Design review of a minibinder for a CENP-V/GFA domain-containing protein

The target was a CENP-V/GFA domain-containing protein from Alphaproteobacteria.

Target sequence: MSSHSGGVTPPGRQEISCACGATRFVCTGKPIMVTECYCDSCRKAGGILAALPCAEPVLEASSGTLFVLHRKDRIVPVSGTEHLRELRLTPASSTRRVVAICCNSPMFLDFSHGHRFSAYAERFPADQRPVVEERTMLADMPQGFRPPSDARNSRQWSANFMGRLFWAWARMGFRTPENDWVKAPLT

Starting binder sequence: EEEAFELMEEFIEELAENNSENFVEFLRRIIKRLKKFMKNEKDGKALQMAFLMIAFLIMVMEEEKEE

Predicted structure:
């Protein structure tokens, strides 16, 4: 690997925002991982989200969704939480896609019983766009689909992905923080 | 704590060896092994780690279904 990062890059502070700028969060520290998910749920959600008025799509041309995974205790709101609504793909889903309705911008996935948020890469400034480390759930794609070879491509969840999630959970003392930012469904 | 890392390492090795398309059945098999480990283990920290690994694997099965 080239040493263009020259040494240890300090843990970053990145601000993510909705398209109009009214809803903003700060992410601190190094992401758990940058993944591109191909599961049926993410592809279905991407279609639903793209149909919202004035929304920009979150699906890549390949039908993947690029996420930046952060510990829940490393993403905090700055402004605009009154704009947040949740989308659940079924009434029983414990996972919600959090949308800023000021401009219908998808912000992140919130796994109710998990320790991480999966933030949509589109919320990051264009000059800070994350680089994919691993593609997941390729088993859900049609048999002829050929993903790019610039990252690890996995049919399901890989050992590397599982290990990084577990380690992140251990480093936060095995906590699963809750938040009350979102109190209303997306209508 | 050392026992906790050993359990984690065993889990990672099992996961790396998994070439089955049935990911959920793999996770259920690991949970079963962890429960058997707990039945005969007397070290409180090792028991705590095994419990946390089971909780984690249950979380993974729920999230894999939804992500």
């Amino acid at each position: 690997m080239s040493s263009h990062s020259g040494g240890v890059t300090p843990p970053g502070r990145q601000e993510i925002s909705c398209a109009c700028g009214a809803t903003r969060f700060v992410c601190t520290g190094k992401p758990i991982m940058v993944t591109e998910c191909y599961c049926d749920s993410c592809r279905k959600a991407g279609g639903i989200l793209a149909a919202l008025p004035c929304a920009e799509p979150v699906l890549e041309a390949s039908s993947g969704t690029l996420f930046v995974l952060h510990r829940k205790d490393r993403i905090v709101p700055v402004s605009g939480t009154e704009h947040l609504r949740e989308l659940r793909l079924t009434p029983a889903s414990s996972t919600r896609r959090v949308v800023a309705i000021c401009c219908n911008s998808p912000m992140f996935l919130d796994f109710s019983h998990g320790h991480r948020f999966s933030a949509y890469a589109e919320r990051f400034p264009a000059d800070q766009r994350p680089v994919v480390e691993e593609r997941t759930m390729l088993a859900d794609m049609p048999q002829g689909f050929r993903p790019p070879s610039d990252a690890r491509n996995s049919r399901q969840w890989s050992a590397n992905f599982m290990g990084r999630l577990f380690w992140a959970w251990a480093r936060m003392g095995f906590r699963t923080p809750e938040n009350d930012w979102v109190k209303a469904p997306l209508t | 704590e050392e026992e906790a890392f050993e359990l984690m390492e065993e889990f990672i090795e099992e996961l790396a060896e998994n070439n089955s398309e049935n990911f959920v059945e793999f996770l259920r098999r690991i949970i079963k092994r962890l429960k058997k480990f707990m039945k005969n283990e007397k070290d409180g920290k090792a028991l705590q780690m095994a419990f946390l690994m089971i909780a984690f694997l249950i979380m993974v099965m729920e999230e894999e279904k939804e992500e």

All structures and binding outcomes here were computed, and none was measured.

1. The first variant made E63M in the binder's third helix, where Glu63 formed a salt bridge with target Arg116 and lay against Phe111 and Trp157. Predicted affinity was far lower than for the starting design, and the binder could not be placed reliably. Methionine offers a nonpolar surface to the rings but no charge to the arginine, so the missing salt bridge was the likely cause.

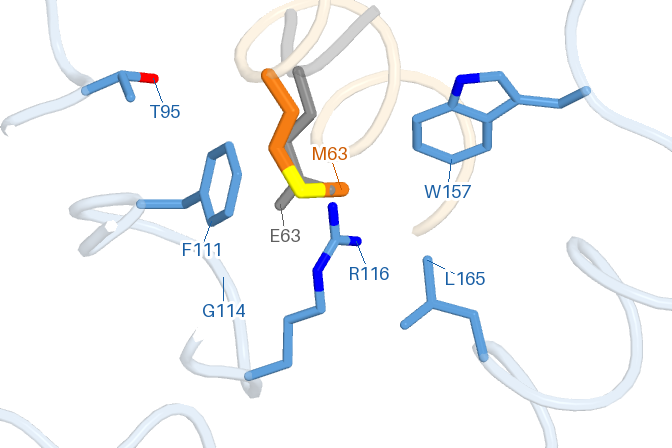
E63M is shown near target Phe111, Arg116 and Trp157, with the old side chain gray, the new one orange and target residues blue. These views use one predicted model apiece and draw its polar contacts as dashes; only those that persist from model to model count as bonds in the text.

2. V60I+E63M paired the same edit with one at binder Val60, which rested on target Trp157 and Met162. The pair was predicted to be very harmful relative to the start, and again no dependable binding mode emerged. Isoleucine did not rescue E63M, but its own effect could not be separated.

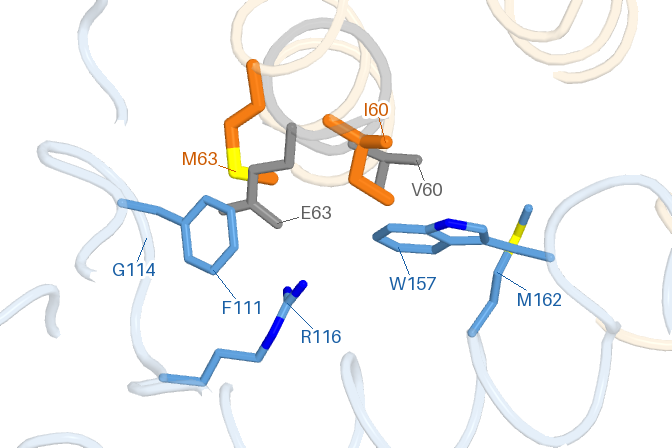
V60I+E63M is shown with target Phe111, Arg116, Trp157 and Met162.

3. E64K+E67N altered the binder's C-terminal end, where Glu64 grazed target Met137 and Trp157 and Glu67 leaned on Phe111. Predicted affinity rose, and this variant became the best design so far. Lys64 settled against Met137 and Trp157, and Asn67 made a backbone hydrogen bond to target Ser41. These gains apparently outweighed the loss of binder Met8's contact with target Phe166 and binder Leu15's with Met162. Lysine's long methylene chain may suit the nonpolar patch, though neither edit was tested alone.

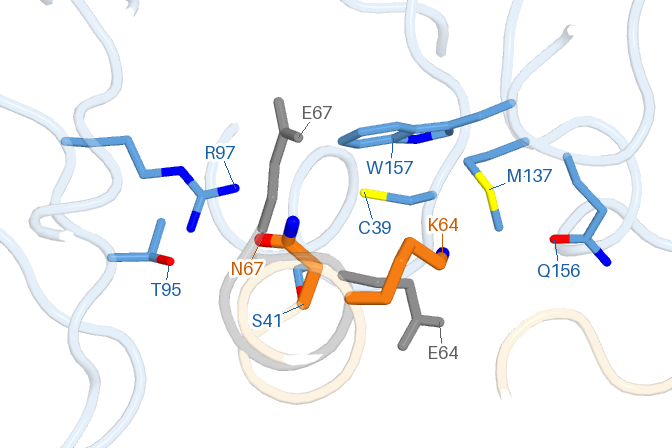
E64K+E67N is shown near target Ser41, Met137 and Trp157, with the old binder laid onto the new pose.

4. M59W+E62D changed binder Met59, which touched target His113, Gly114 and Trp169, and binder Glu62, which hydrogen-bonded to His113. Predicted affinity fell far below that of the best design so far. With no reliable complex to inspect, the cause was uncertain: tryptophan may have crowded the target's loop, or the shorter aspartate may have fallen short of the histidine.

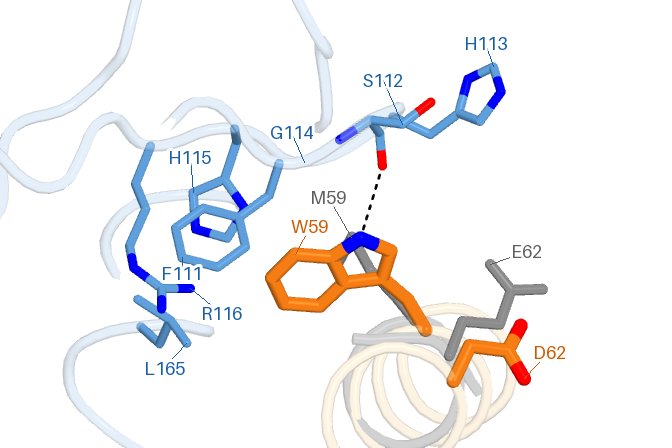
M59W+E62D is shown beside target Phe111, His113, Gly114 and His115.

5. M49H replaced a methionine in the binder's third helix that lay on target Phe166. The edit was predicted to be harmful. His49 kept no lasting contact with the target, which suggested that a polar, less flexible ring was a poor substitute for a nonpolar chain against this phenylalanine.

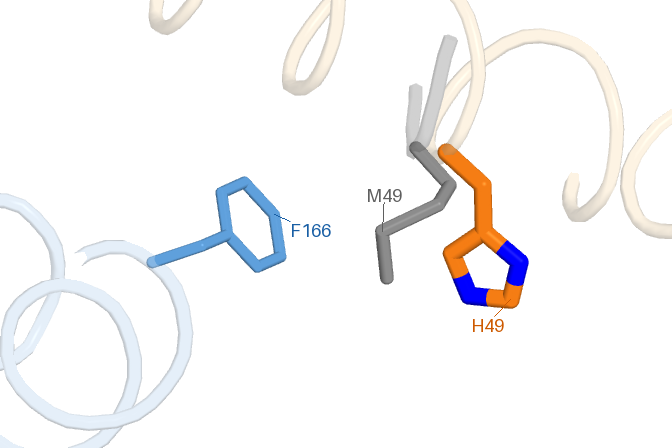
M49H is shown with target Phe166.

6. F23R+E66Q edited two helices. Binder Phe23, in the second, sat against target Gln156 and Trp157. Binder Glu66, in the third, touched target Ser93, Ser94 and Phe111, hydrogen-bonding to Ser93 and the Ser94 backbone. The combination was predicted to be severely harmful and left the binder's placement unresolved. Arginine put a charge where an aromatic ring had been, and glutamine removed a charged hydrogen-bond acceptor. Either could have been responsible.

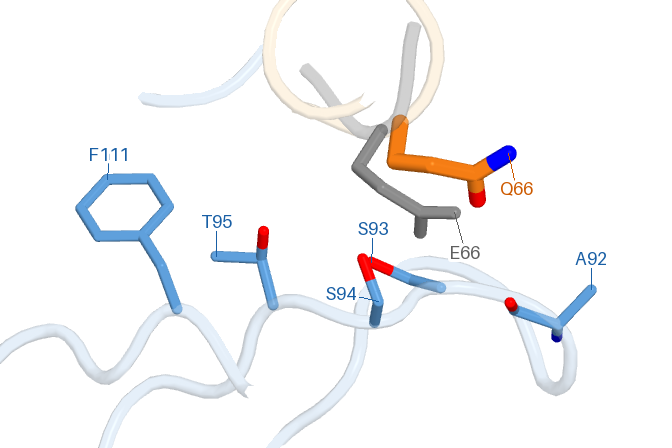
E66Q is shown with target Ser93, Ser94, Thr95 and Phe111.

7. In L15F+M59Q, the outgoing binder residues were Leu15, which met target Ser158 and Ala159 from the first helix, and Met59, beside target His113, Gly114 and Trp169. Predicted affinity was essentially unchanged, and the edits were not kept. Phe15 touched target Gln156 instead, while Gln59 only brushed the stretch from Phe111 to His115, along with Trp169 and Thr176. Close packing at position 59 therefore seemed dispensable, unless Phe15 compensated for its loss.

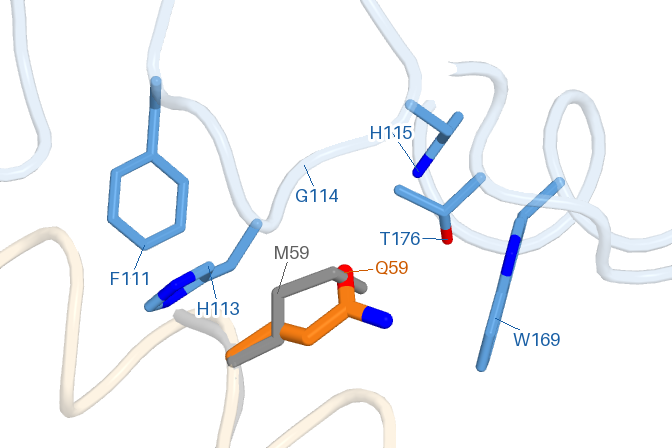
M59Q is shown with target Phe111, His113, Gly114, His115, Trp169 and Thr176.

8. V60L lengthened the binder side chain that faced target Trp157 and Met162. Predicted affinity was much higher, making this variant the best design so far, with E64K+E67N retained. Leu60 had the same partners as valine, but new contacts appeared along the helix: binder Phe56 reached target His115, binder Met59 reached Phe111, and binder Glu66 hydrogen-bonded to the Thr95 backbone. Leucine branches farther from the backbone and favors helices more than valine does, so it probably filled the site better and seated the whole helix more closely.

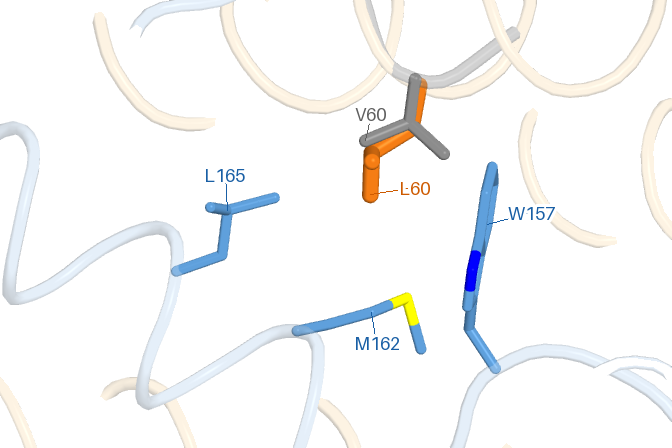
V60L is shown with target Trp157, Met162 and Leu165.

9. A16P+Q48I changed Ala16 in the binder's first helix and Gln48 in its third, neither of which had a consistent contact with the target. The result was a large drop in predicted affinity. The new residues also stayed clear of the target, but binder Phe23 lost its hold on target Gln156, Trp157 and Met162. New contacts from binder Met59 to target Trp169 and binder Lys64 to Gln156 did not make up the difference. Proline may have distorted the first helix and displaced the second, although Q48I could have contributed.

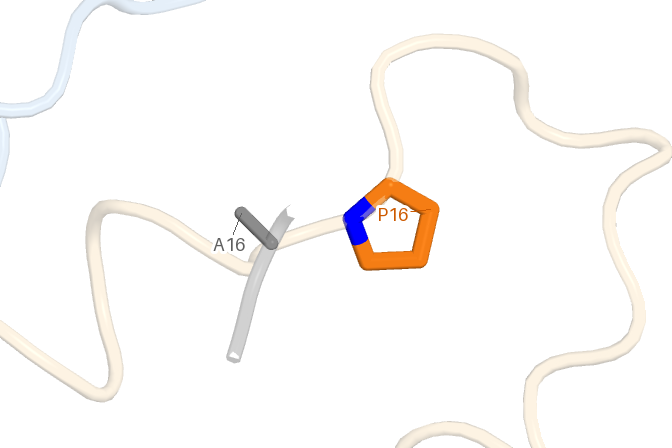
A16P is shown with the old binder laid onto the new pose and no target residue close enough to draw.

10. M59I+L60H replaced neighboring binder residues: Met59, then against target Phe111 and Gly114, and Leu60, against Trp157 and Met162. These edits were predicted to be highly harmful, and no trustworthy bound structure was obtained. A polar histidine in leucine's hydrophobic site was a plausible cause, but the β-branched isoleucine at position 59 could not be ruled out.

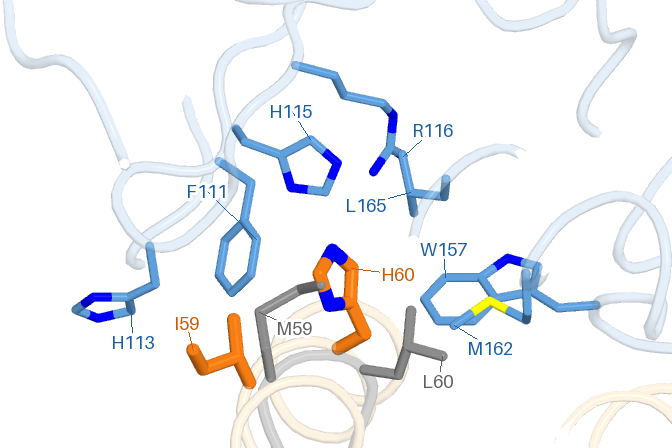
M59I+L60H is shown with target Phe111, His113, Trp157 and Met162.

11. E9Y+L60I involved binder Glu9, which skimmed target Ala159, and binder Leu60, on target Trp157 and Met162. Predicted affinity came out far lower. Tyr9 hydrogen-bonded to target Asn160 and lay on Gly163, while Ile60 kept leucine's partners. However, binder Phe56 lost target His115, and binder Met59 traded Phe111 and Gly114 for Trp169. This partly reversed the gains seen with V60L, suggesting that isoleucine, β-branched like valine, seated the helix less well. Tyr9 may also have shifted the binder.

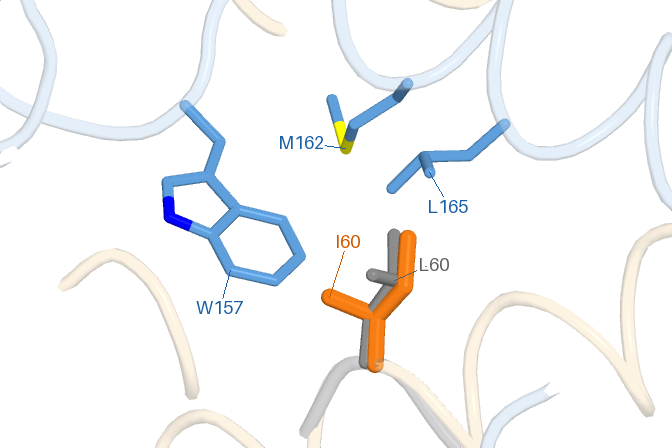
L60I is shown with target Trp157, Met162 and Leu165.

12. M49L returned to the binder methionine that rested on target Phe166. The edit was predicted to be harmless, with no clear gain, and was not carried forward. Leu49 preserved that contact, and binder Leu15 picked up target Ala159 and Met162. Set beside M49H, this suggested that nonpolar character mattered more here than methionine's exact shape.

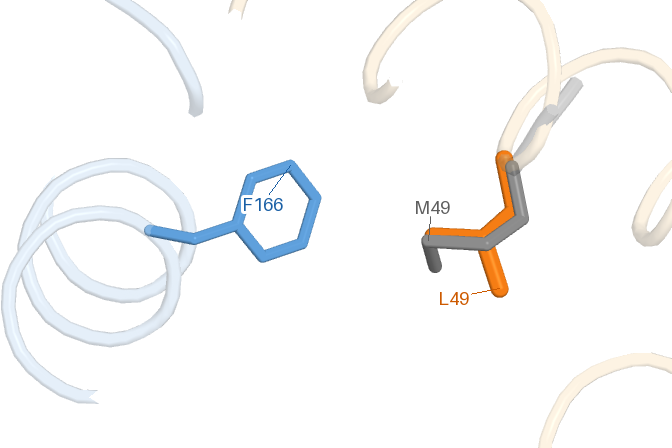
M49L is shown with target Phe166.

13. I12S+E62M exchanged binder Ile12, which lay against target Ala159 and Met162, and binder Glu62, the hydrogen-bond partner of target His113. Together they lowered predicted affinity sharply. Ser12 hydrogen-bonded to the backbone of target Trp157, and Met62 touched His113 without a hydrogen bond. Binder Phe5 moved onto target Ala159 and binder Met8 onto Ala159 and Met162, while binder Phe23 left Gln156, Trp157 and Met162. Losing either the hydrophobic side chain or the histidine bond could have prompted this rearrangement.

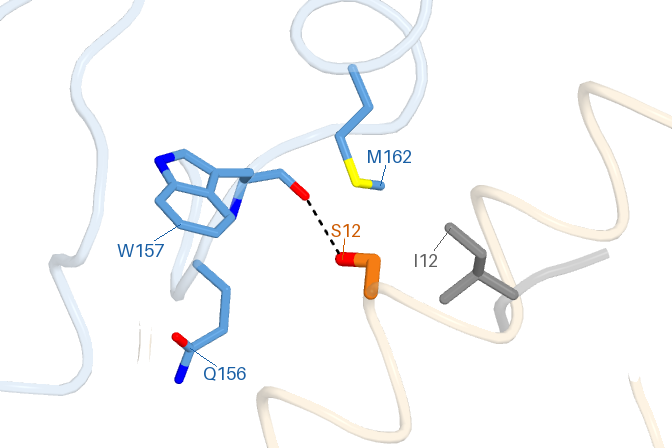
I12S is shown near target Gln156, Trp157 and Met162, with the old binder laid onto the new pose.

14. E62I changed only the binder glutamate that hydrogen-bonded to target His113. On its own, it was predicted to be very harmful. Ile62 lay against target Phe111 instead, the binder shifted, and its Phe23 again came away from target Gln156, Trp157 and Met162. The hydrogen bond probably helped fix the binder's orientation, a reading consistent with the earlier paired variants carrying aspartate or methionine here.

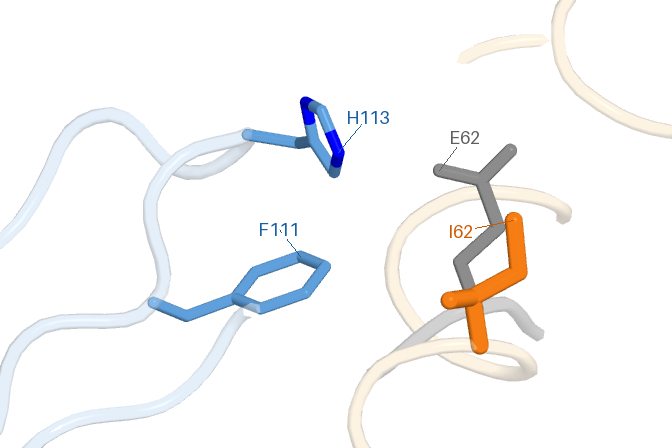
E62I is shown with target Phe111 and His113.

15. E63I replaced the binder glutamate that paired with target Arg116 and touched Phe111 and Trp157. Predicted affinity was lower than for the best design so far. Ile63 kept both aromatic contacts but could not form the salt bridge. Binder Phe56 also lost target His115, and binder Glu66 no longer lay against Thr95. As with E63M, nonpolar contact seemed unable to replace the charge. The penalty was smaller this time, but both the substitute and the parent design differed.

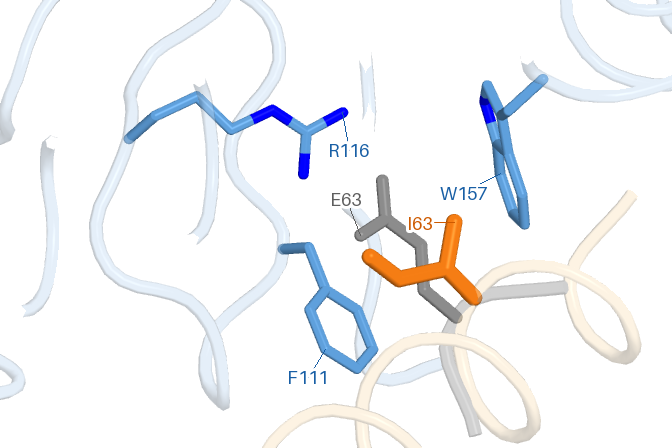
E63I is shown with target Phe111, Arg116 and Trp157.

16. N67L edited the binder's last residue, which touched target Cys39 and made a backbone hydrogen bond to Ser41. Predicted affinity stayed about level, so Asn67 was retained. Leu67 kept those interactions, added a backbone-to-backbone hydrogen bond with Ser41, and reached target Met137 and Trp157. The contacts did not explain the lack of gain, although a chain end may be too mobile to profit from them.

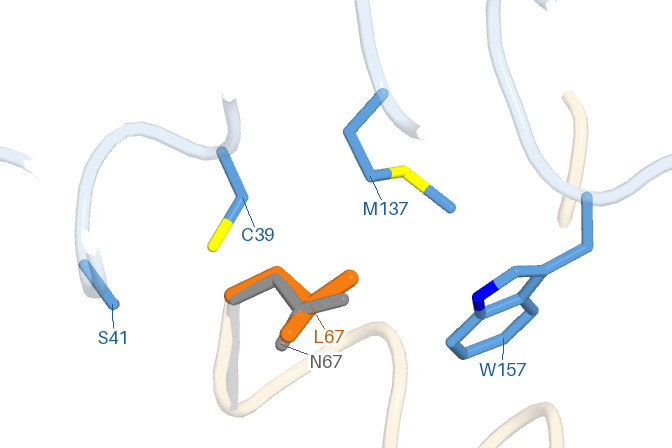
N67L is shown with target Cys39, Ser41, Met137 and Trp157.

The best design overall was variant 8, carrying V60L+E64K+E67N. Its predicted affinity was far higher than that of the start, and its interface was modelled with confidence.

Final binder sequence: EEEAFELMEEFIEELAENNSENFVEFLRRIIKRLKKFMKNEKDGKALQMAFLMIAFLIMLMEEKKEN

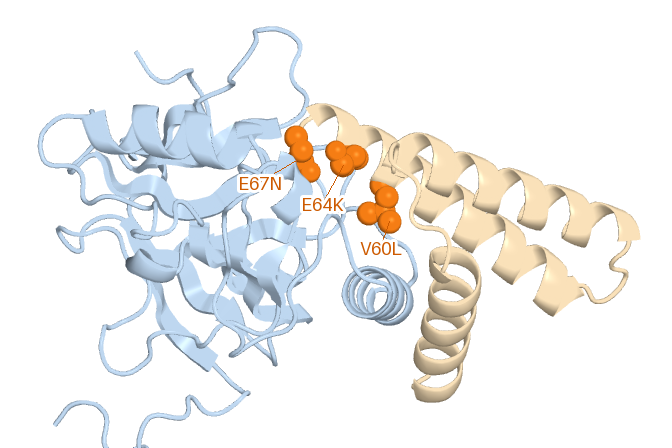
The final complex is shown with the target pale blue, the binder pale orange and the side chains that differ from the start as orange spheres.

The predictions favored a binder whose third helix presented a hydrophobic face followed by precisely placed acids. Leucine at binder position 60, against target Trp157 and Met162, gave the only gain traceable to a single edit. Position 49 accepted methionine or leucine against target Phe166. Binder Leu52, Met53 and Phe56 covered the rest of the nonpolar surface, including target Leu165, Phe166, Trp169 and Phe174, but were never varied. Binder Ile12 and Phe23 added contacts around target Trp157, Ala159 and Met162, and Phe23's departure repeatedly accompanied large predicted losses.

On the polar side, the predictions favored glutamate at binder position 62 for target His113 and at 63 for Arg116. Binder Glu66 hydrogen-bonded along target Ser93 to Thr95, though its importance was not isolated. Lysine at 64 and asparagine at 67 helped as a pair, and 67 also tolerated leucine.

The clearest things to avoid were nonpolar replacements for binder Glu62 or Glu63, histidine at 49, and valine in place of Leu60. Evidence from paired edits also argued, less firmly, against isoleucine or histidine at 60, tryptophan or isoleucine at 59, serine at 12, arginine at 23 and proline within the first helix.